The target is a bacterial CENP-V/GFA domain-containing protein.

Target sequence: MSLKKYNGSCHCGKIRYELDLDLSKGTSKCNCSYCSKVRNWSSMVKPNAFHLITGENELGSYQFGTKSATHQFCKNCGVRLFTKGHLEELGGAFISVSLATLDNVDLEELITSPLWYADGLHNNWRTQPSEIRHL

Starting minibinder sequence: GKNYSLEEIVRILKEKGSSFVFYLIIVQLFQEDEEDLEEEKERVFDYLMKIYKEKSDKAEKELVEFLKKNPKIKKLFLKIAYRVLFGIDYEDQ

Modelled complex:
């Protein structure tokens, strides 16, 4: 059970970040329409655990609905890297970081990490999705 | 208002807590900047995993007993649990 420093990037390498994360405390997937399209598999951190290293000018932003979250992607290669948001029910400011964009994570670390599921289709994350095998 | 006992909060988590409710509690437990609580946070994490995965009556009782004996982690746990379960601040007199 240890906090580790990870490096992450988009596919083309123009965007790079550092992330302090303990994968043993969990990862998550969601069945909402946006998460389904990006195949979201992420971990939530506080902003002070996340540091963009390069590529701020290459970041695109996407918001919808209440605009409580900002989904950020590389404008050059299209990879969605992380989502920034603020919700009091979630403890205020948060960053959900796409685990697919981590560069120095061992496959075993990912396989053994707990995986949690949110039901975003029913706008009620307090319930379980009825189906998860396709996420 | 909303005065749930510690026992009631833990029972609600065991009987009605979704996967994501547990995740949000666990994430926030380790994100809170409370020095000298690392061992207590790991104990609470272990109990929560047993409660979620096994619906363990023993783990439910042990978590309640542990929190009663450890006021600082109890206060942190209740603060987080109220926020996640009900969207309100925990207030204790």
């Amino acid at each position: 059970m240890s906090l580790k420093k990870y490096n992450g990037s988009c596919h083309c390498g123009k965007i790079r970040y550092e992330l302090d994360l303990d994968l043993s405390k969990g990862t998550s997937k969601c069945n909402c329409s946006y998460c389904s399209k990006v195949r979201n598999w992420s971990s939530m951190v506080k902003p002070n655990a996340f540091h963009l290293i390069t590529g701020e000018n290459e970041l695109g932003s996407y918001q919808f609905g209440t605009k409580s979250a900002t989904h950020q992607f590389c404008k050059n290669c299209g990879v969605r890297l992380f989502t920034k948001g603020h919700l009091e029910e979630l403890g205020g400011a948060f960053i959900s970081v796409s685990l697919a964009t981590l560069d120095n994570v061992d496959l075993e670390e990912l396989i053994t990490s707990p995986l949690w599921y949110a039901d975003g289709l029913h706008n009620n994350w307090r319930t379980q999705p009825s189906e998860i095998r396709h996420l | 208002g909303k005065n749930y006992s510690l026992e009631e909060i833990v029972r609600i988590l065991k009987e009605k807590g979704s996967s994501f409710v547990f995740y949000l509690i666990i994430v926030q437990l380790f994100q809170e900047d409370e020095e000298d609580l690392e061992e207590e946070k790991e104990r609470v994490f272990d109990y929560l995993m047993k409660i979620y995965k096994e619906k363990s009556d023993k783990a439910e009782k042990e978590l309640v007993e542990f929190l009663k004996k450890n006021p600082k982690i109890k206060k942190l746990f209740l603060k987080i649990a109220y926020r996640v379960l009900f969207g309100i601040d925990y207030e204790d007199q």

All structures and outcomes here are computed, with mutants compared by their predicted interfaces and nothing measured.

## Positions 26, 45 and 84

What do the binder edits isoleucine 26 to serine, phenylalanine 45 to leucine and valine 84 to isoleucine do to predicted binding?

They impair it, so the starting design remains the incumbent, the best so far. In that design, Ile26 and Phe45 lie against the target's Lys25, Ile26 also meets Trp116, and Val84 touches Trp125. The mutant cannot be placed reliably on the target. Smaller side chains may leave Lys25 poorly covered, but no edit is tested alone.

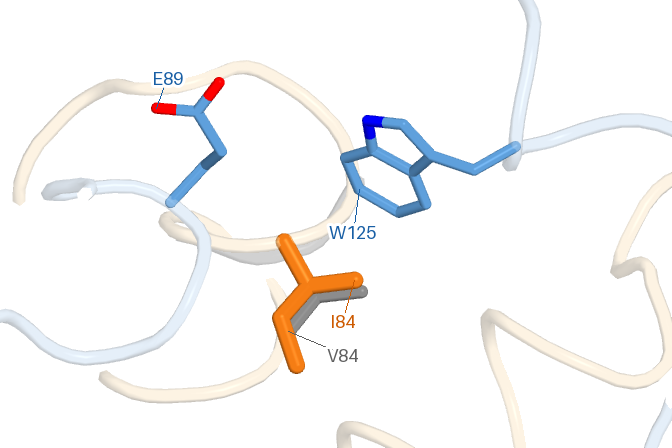
Valine 84 to isoleucine near the target's Glu89 and Trp125, with the old side chain gray, the new one orange and target residues blue. Throughout, dashed lines are the polar contacts of just the one model drawn; some don't hold up in repeat predictions, and the text doesn't count them.

## Position 91

Does glutamate 91 to lysine weaken predicted binding?

No, binding looks unaffected, and the edit is not kept. This binder loop position makes no lasting contact with the target in either form, which probably explains why reversing its charge matters so little.

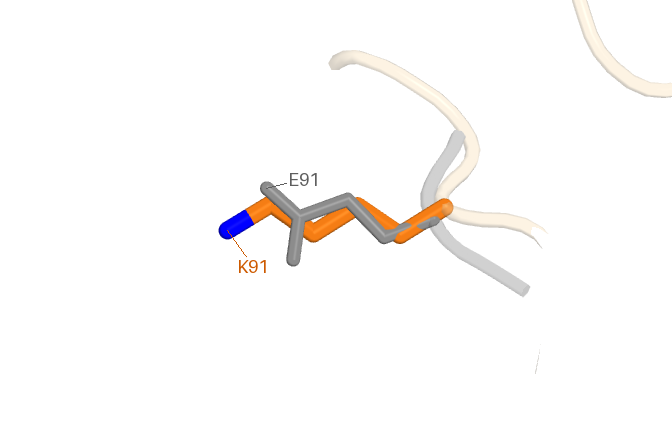
Glutamate 91 to lysine, with no target residue near enough to draw.

## Position 27

Gain, loss or no change in the model from valine 27 to lysine?

Gain, and this mutant becomes the incumbent. Val27, in the binder's second helix, only grazes the target's Met44. Lys27 rests against Met44 and hydrogen bonds to its backbone and to Ser43. Lysine's long carbon chain and terminal amino group seem to suit a strand that offers both greasy surface and polar partners.

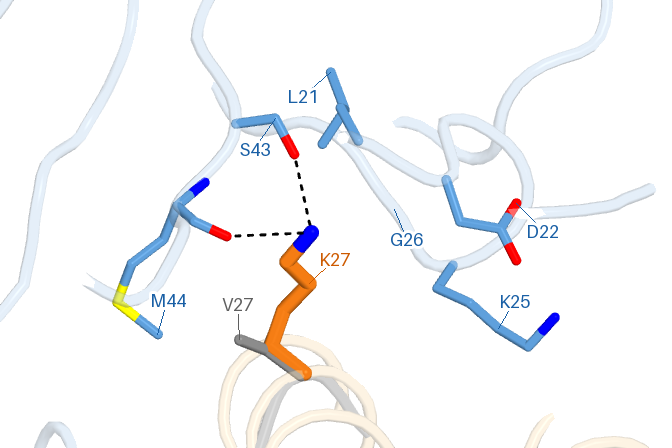
Valine 27 to lysine beside the target's Ser43 and Met44.

## Position 19

Would serine 19 to asparagine be a predicted gain or loss for binding?

A loss, so Ser19 stays. In the loop before the binder's second helix, it hydrogen bonds to the target's Tyr117 backbone and, through its own backbone, to Gln128. Asn19 preserves these links and adds contact with Trp116 and a further bond to Gln128, but the binder's Val21 loses touch with Trp125. The larger side chain may shift its neighbors, although the contacts do not clearly explain the result.

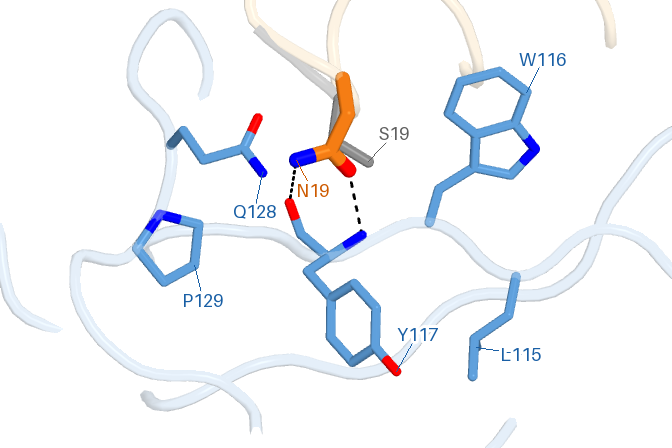
Serine 19 to asparagine among the target's Trp116, Tyr117 and Gln128.

## Positions 20, 24 and 42

Would phenylalanine 20 to proline, leucine 24 to isoleucine and glutamate 42 to aspartate hurt the binder's modelled grip?

Yes, they would weaken it, and the incumbent stands. Phe20 nestles among the target's Ser28, Tyr117, Ala118 and Trp125, with a backbone hydrogen bond to Tyr117. Proline has no backbone NH to donate, and Pro20 loses that bond as its contacts shift toward the target's Arg126 to Gln128. Ile24 keeps leucine's partners, while the shorter Asp42 gives up the salt bridge to the target's Lys25. Either lost interaction could contribute.

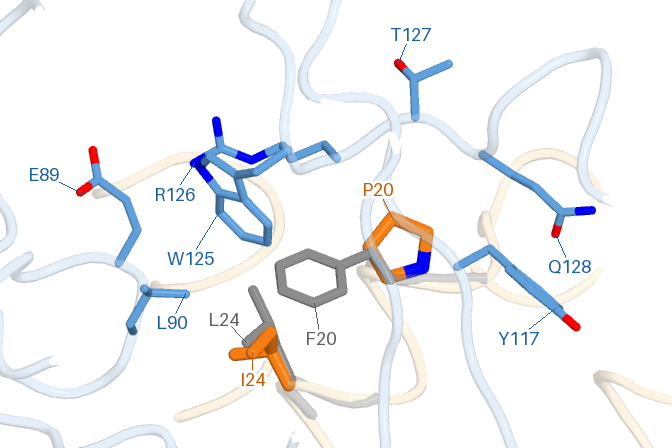
Phenylalanine 20 to proline and leucine 24 to isoleucine near the target's Leu90, Tyr117 and Trp125.

## Position 23

Where does the prediction put tyrosine 23 to aspartate: stronger binder, weaker binder or no change?

A much weaker binder, so Tyr23 stays. From the second helix, its ring lies against the target's Gly26, Thr27, Ser28 and Trp116, and it hydrogen bonds to the Met44 backbone. With aspartate, no dependable complex emerges. A short, charged side chain probably can neither fill this space nor reach that backbone.

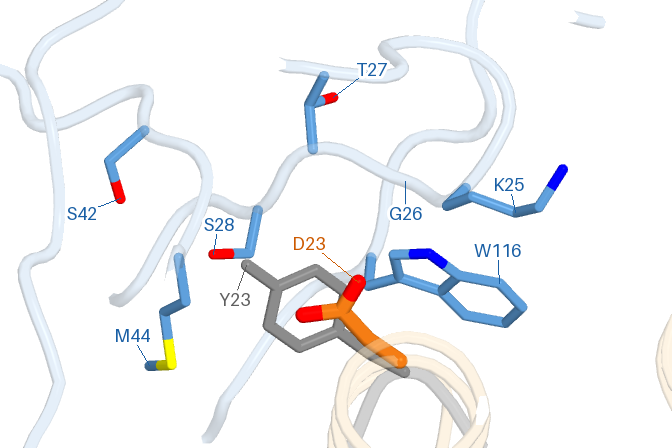
Tyrosine 23 to aspartate among the target's Gly26, Thr27, Ser28, Met44 and Trp116.

## Positions 19, 20 and 26

Briefly, how do serine 19 to alanine, phenylalanine 20 to tyrosine and isoleucine 26 to methionine affect computed binding?

They impair it severely and are all dropped. The model finds no trustworthy placement, so the new contacts are unknown. Alanine lacks the hydroxyl that Ser19 offers the target's Tyr117, tyrosine adds one where Phe20 sits near Ala118 and Trp125, and methionine changes the shape facing Lys25 and Trp116. Their separate costs cannot be told apart.

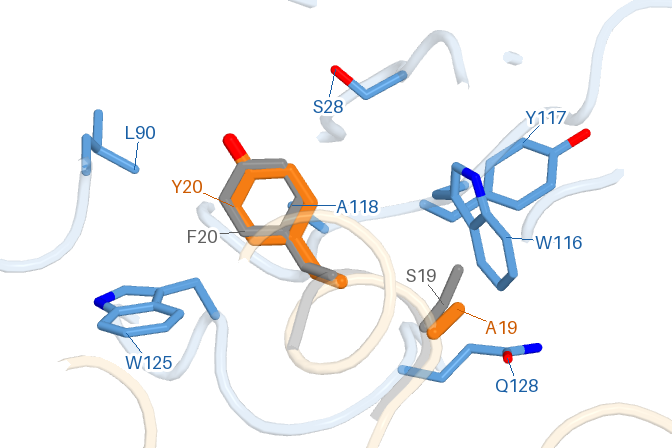
Phenylalanine 20 to tyrosine and serine 19 to alanine near the target's Tyr117, Ala118, Trp125 and Gln128.

## Position 85

Is leucine 85 to alanine expected to weaken binding?

Yes, greatly, and Leu85 is retained. Its only link to the target is a backbone hydrogen bond to Arg126, which alanine could also make, yet the mutant's position on the target is uncertain. The contacts do not explain this. Perhaps leucine's bulk helps hold the binder's fifth helix in place.

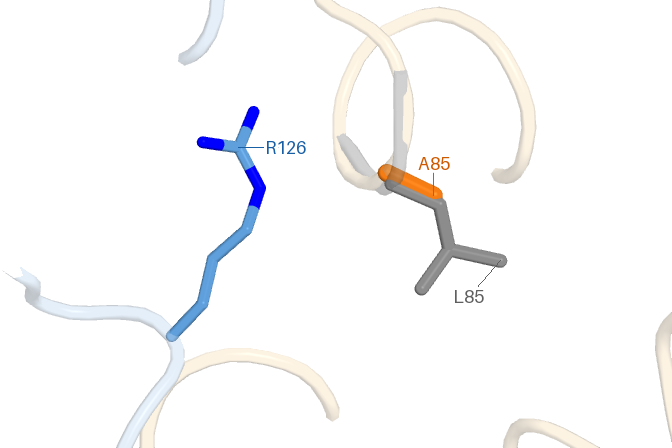
Leucine 85 to alanine near the target's Arg126, with the mutant laid onto the earlier design's pose.

## Positions 27, 49 and 85

Predicted gain, loss or no change from lysine 27 to arginine, methionine 49 to tyrosine and leucine 85 to methionine?

Loss, and none is kept. Arg27 still bonds to the target's Met44 backbone but loses lysine's packing there and its bond to Ser43. Tyr49 still meets Pro114 and Trp116, and Met85 keeps the backbone link to Arg126. The binder's Gln31 also loses its bond to Met44. Arginine's broader tip may fit poorly, though the other edits could share the cost.

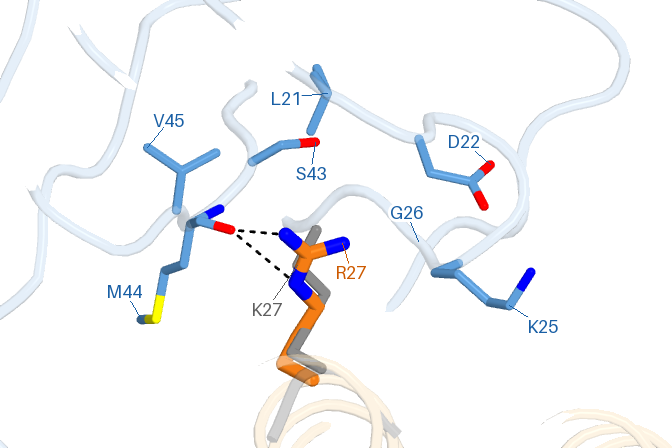
Lysine 27 to arginine beside the target's Ser43, Met44 and Val45.

## Position 31

Would glutamine 31 to tryptophan be a gain or a loss for modelled binding?

A gain, giving a new incumbent. Gln31, in the second helix, bonds to the target's Met44 backbone and touches Lys46. Trp31 trades that bond for a spread across Met44, Val45, Lys46, Leu90 and Phe94. Covering this largely nonpolar patch with a ring appears to outweigh both the lost bond and the loss of Lys27's packing against the target's Met44.

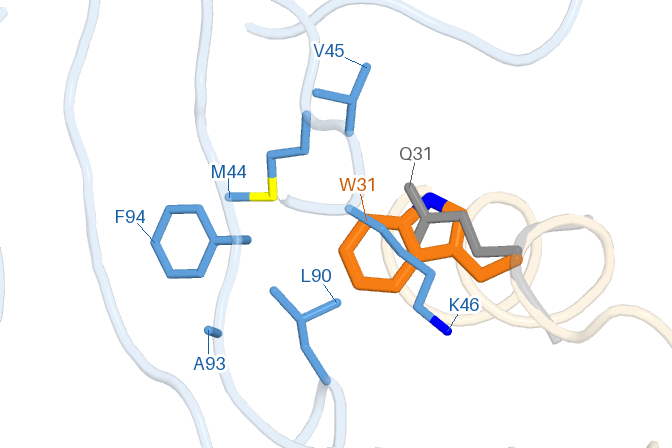
Glutamine 31 to tryptophan by the target's Met44, Val45, Lys46, Leu90 and Phe94.

## Position 30

Would phenylalanine 30 to serine hurt the binder's predicted hold on the target?

No, it should stay about steady, and the incumbent keeps Phe30. Either residue touches only the target's Lys25, although with serine the binder's Trp31 slips away from Leu90. The ring at position 30 apparently contributes little.

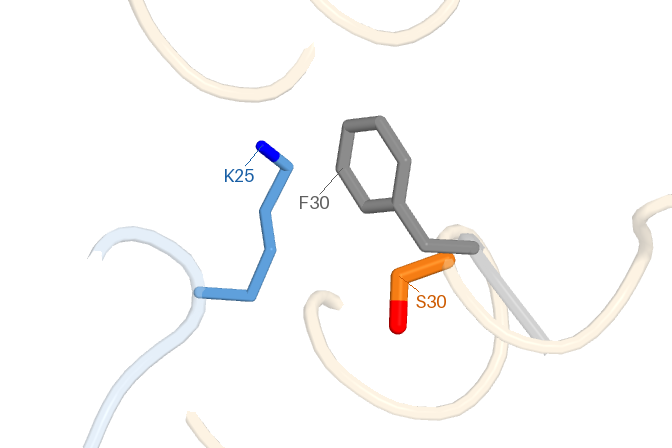
Phenylalanine 30 to serine next to the target's Lys25.

## Positions 22 and 28

Taken together, do phenylalanine 22 to methionine and glutamine 28 to asparagine predict a stronger binder, a weaker binder or no change?

A stronger binder, and both edits carry forward. Their partners are unchanged: Met22 lies on the target's Trp116, and Asn28 touches Leu90 and bonds to the Glu89 backbone. The neighboring binder loop rearranges, however. Gly17 gains a backbone bond to Trp116, and Ser19 meets Arg126 and Thr127, while Ser18 releases Trp125 and Arg126. The loop may be better seated, but neither edit can be credited alone.

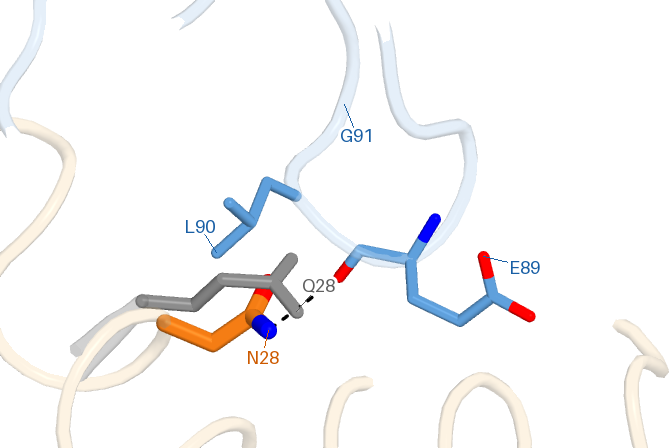
Glutamine 28 to asparagine beside the target's Glu89, Leu90 and Gly91.

## Position 17

In short, what does glycine 17 to alanine do to predicted binding?

It impairs it, so Gly17 stays. Alanine loses the backbone bond to the target's Trp116. The binder's Ser18 returns to Trp125 and Arg126, Ser19 leaves Arg126 and Thr127, and Phe20 loses Ser28. This partly undoes the loop rearrangement, suggesting that it depends on glycine's backbone freedom.

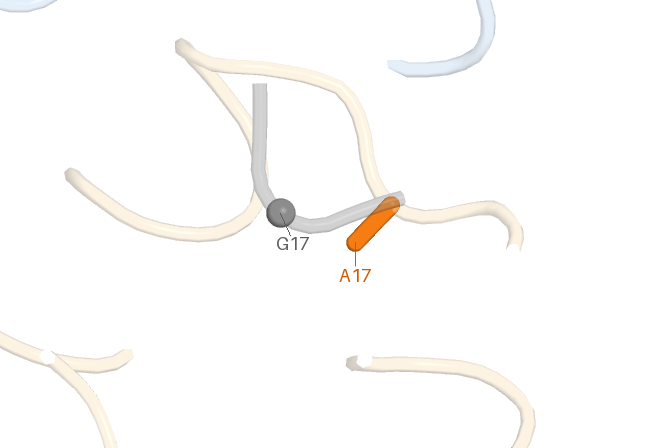
Glycine 17 to alanine, with the old binder laid onto the new pose and no target residue close enough to draw.

## Position 30 again

Does phenylalanine 30 to tryptophan weaken computed binding?

Yes, it does, and the incumbent holds. Trp30 still reaches only the target's Lys25, while the binder's Val21 loses a backbone bond to Trp125 and Trp31 loses Phe94. Since serine is tolerated here, extra bulk probably offers nothing and may nudge the helix out of place.

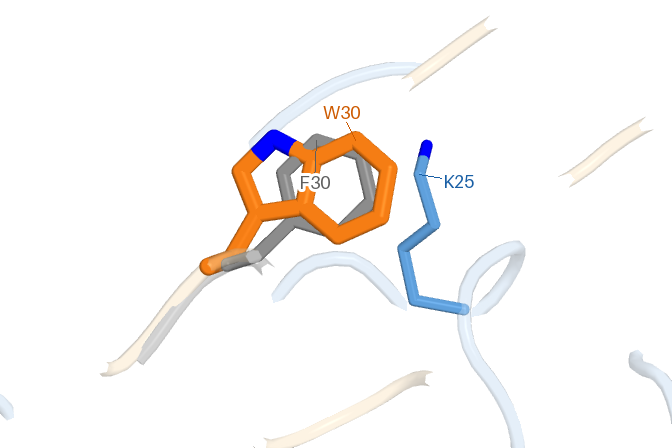
Phenylalanine 30 to tryptophan next to the target's Lys25.

## Positions 21, 31 and 38

Is a gain, a loss or no change expected from valine 21 to asparagine, tryptophan 31 to phenylalanine and glutamate 38 to aspartate?

A gain, making this mutant the incumbent. Asn21 keeps valine's backbone bond to the target's Trp125, leaves Arg126, and adds packing on Trp125 and a side-chain bond to its backbone. Phe31 still covers Met44, Val45 and Lys46 but gives up Leu90, Phe94 and tryptophan's hydrogen bonds. Residue 38 has no stable contact either way.

Elsewhere, the binder's Leu24 gains contact with Met44, and the backbones of Phe20 and Leu85 lose their bonds to the target. Asparagine's amide is a plausible contributor, but no mutant isolates it.

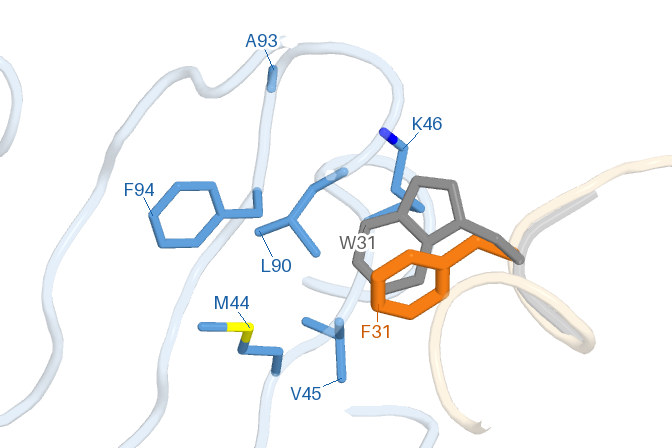
Tryptophan 31 to phenylalanine by the target's Met44, Val45, Lys46, Leu90 and Phe94.

## Positions 22, 31 and 91

Would methionine 22 to phenylalanine, phenylalanine 31 to tryptophan and glutamate 91 to lysine be a predicted gain or loss?

A large loss, and all are discarded. Phe22 still meets the target's Trp116, Trp31 regains Leu90 and Phe94, and Lys91 stays clear of the interface. But the binder's loop shifts again, with Gly17 losing its bond to Trp116 and Lys16 leaving Thr127. Each new residue has appeared in a reasonably ranked design, so context seems to matter. The Gly17 bond arrives with Met22 and departs with it, a suggestive pattern that does not establish the cause.

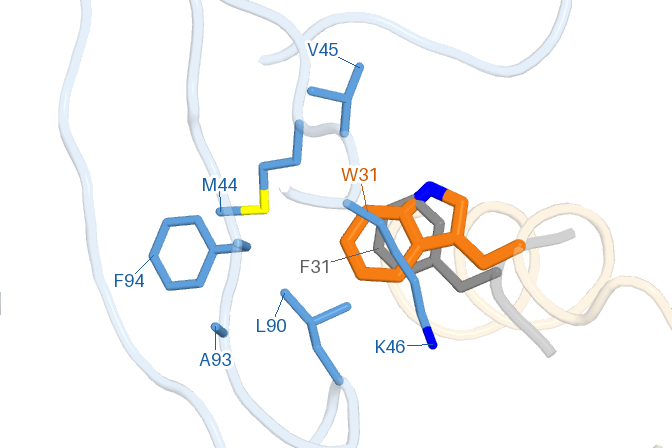
Phenylalanine 31 to tryptophan among the target's Met44, Val45, Lys46, Leu90 and Phe94.

## The resulting design

Which design ranks best, and what does this target want from a binder?

The best carries Asn21, Met22, Lys27, Asn28, Phe31 and Asp38. It has a confidently modelled interface and is predicted to bind far better than the start.

Final sequence: GKNYSLEEIVRILKEKGSSFNMYLIIKNLFFEDEEDLDEEKERVFDYLMKIYKEKSDKAEKELVEFLKKNPKIKKLFLKIAYRVLFGIDYEDQ

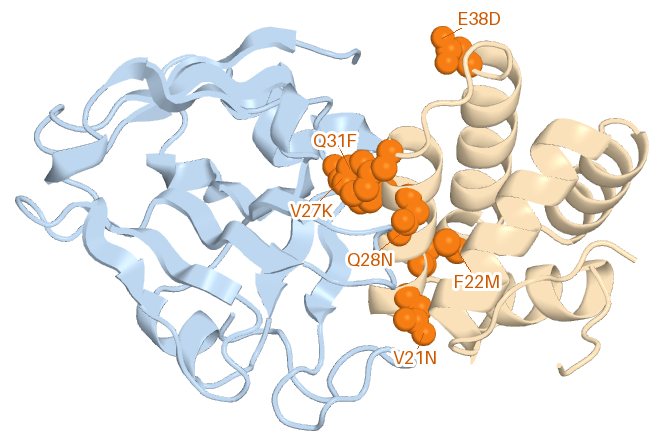
The whole final complex, with the target pale blue, the binder pale orange and side chains that differ from the start as orange spheres.

The predictions favor an interface carried by the binder's second helix. It wants Tyr23's ring and hydroxyl between the target's Trp116 and Met44, lysine at 27 to reach Ser43 and the Met44 backbone, and an aromatic ring at 31 over Met44 to Lys46. In the preceding loop, they favor flexible Gly17 and small, polar Ser19, and in the fifth helix, leucine over alanine at 85.

Other preferences rest on combined edits and are less certain. These include small amides at 21 and 28 for the target's Trp125 and Glu89 backbones, and nonpolar Phe20, Met22, Leu24 and Ile26 against the surface around Trp125, Trp116 and Leu90. Glu42 supplies an acid long enough to pair with the target's Lys25.

The predictions argue most strongly against aspartate at 23 and alanine at 85, and also against added bulk at 17, 19 or 30. Extra contacts alone do not guarantee a predicted gain, especially when the loop before the second helix loses its seating.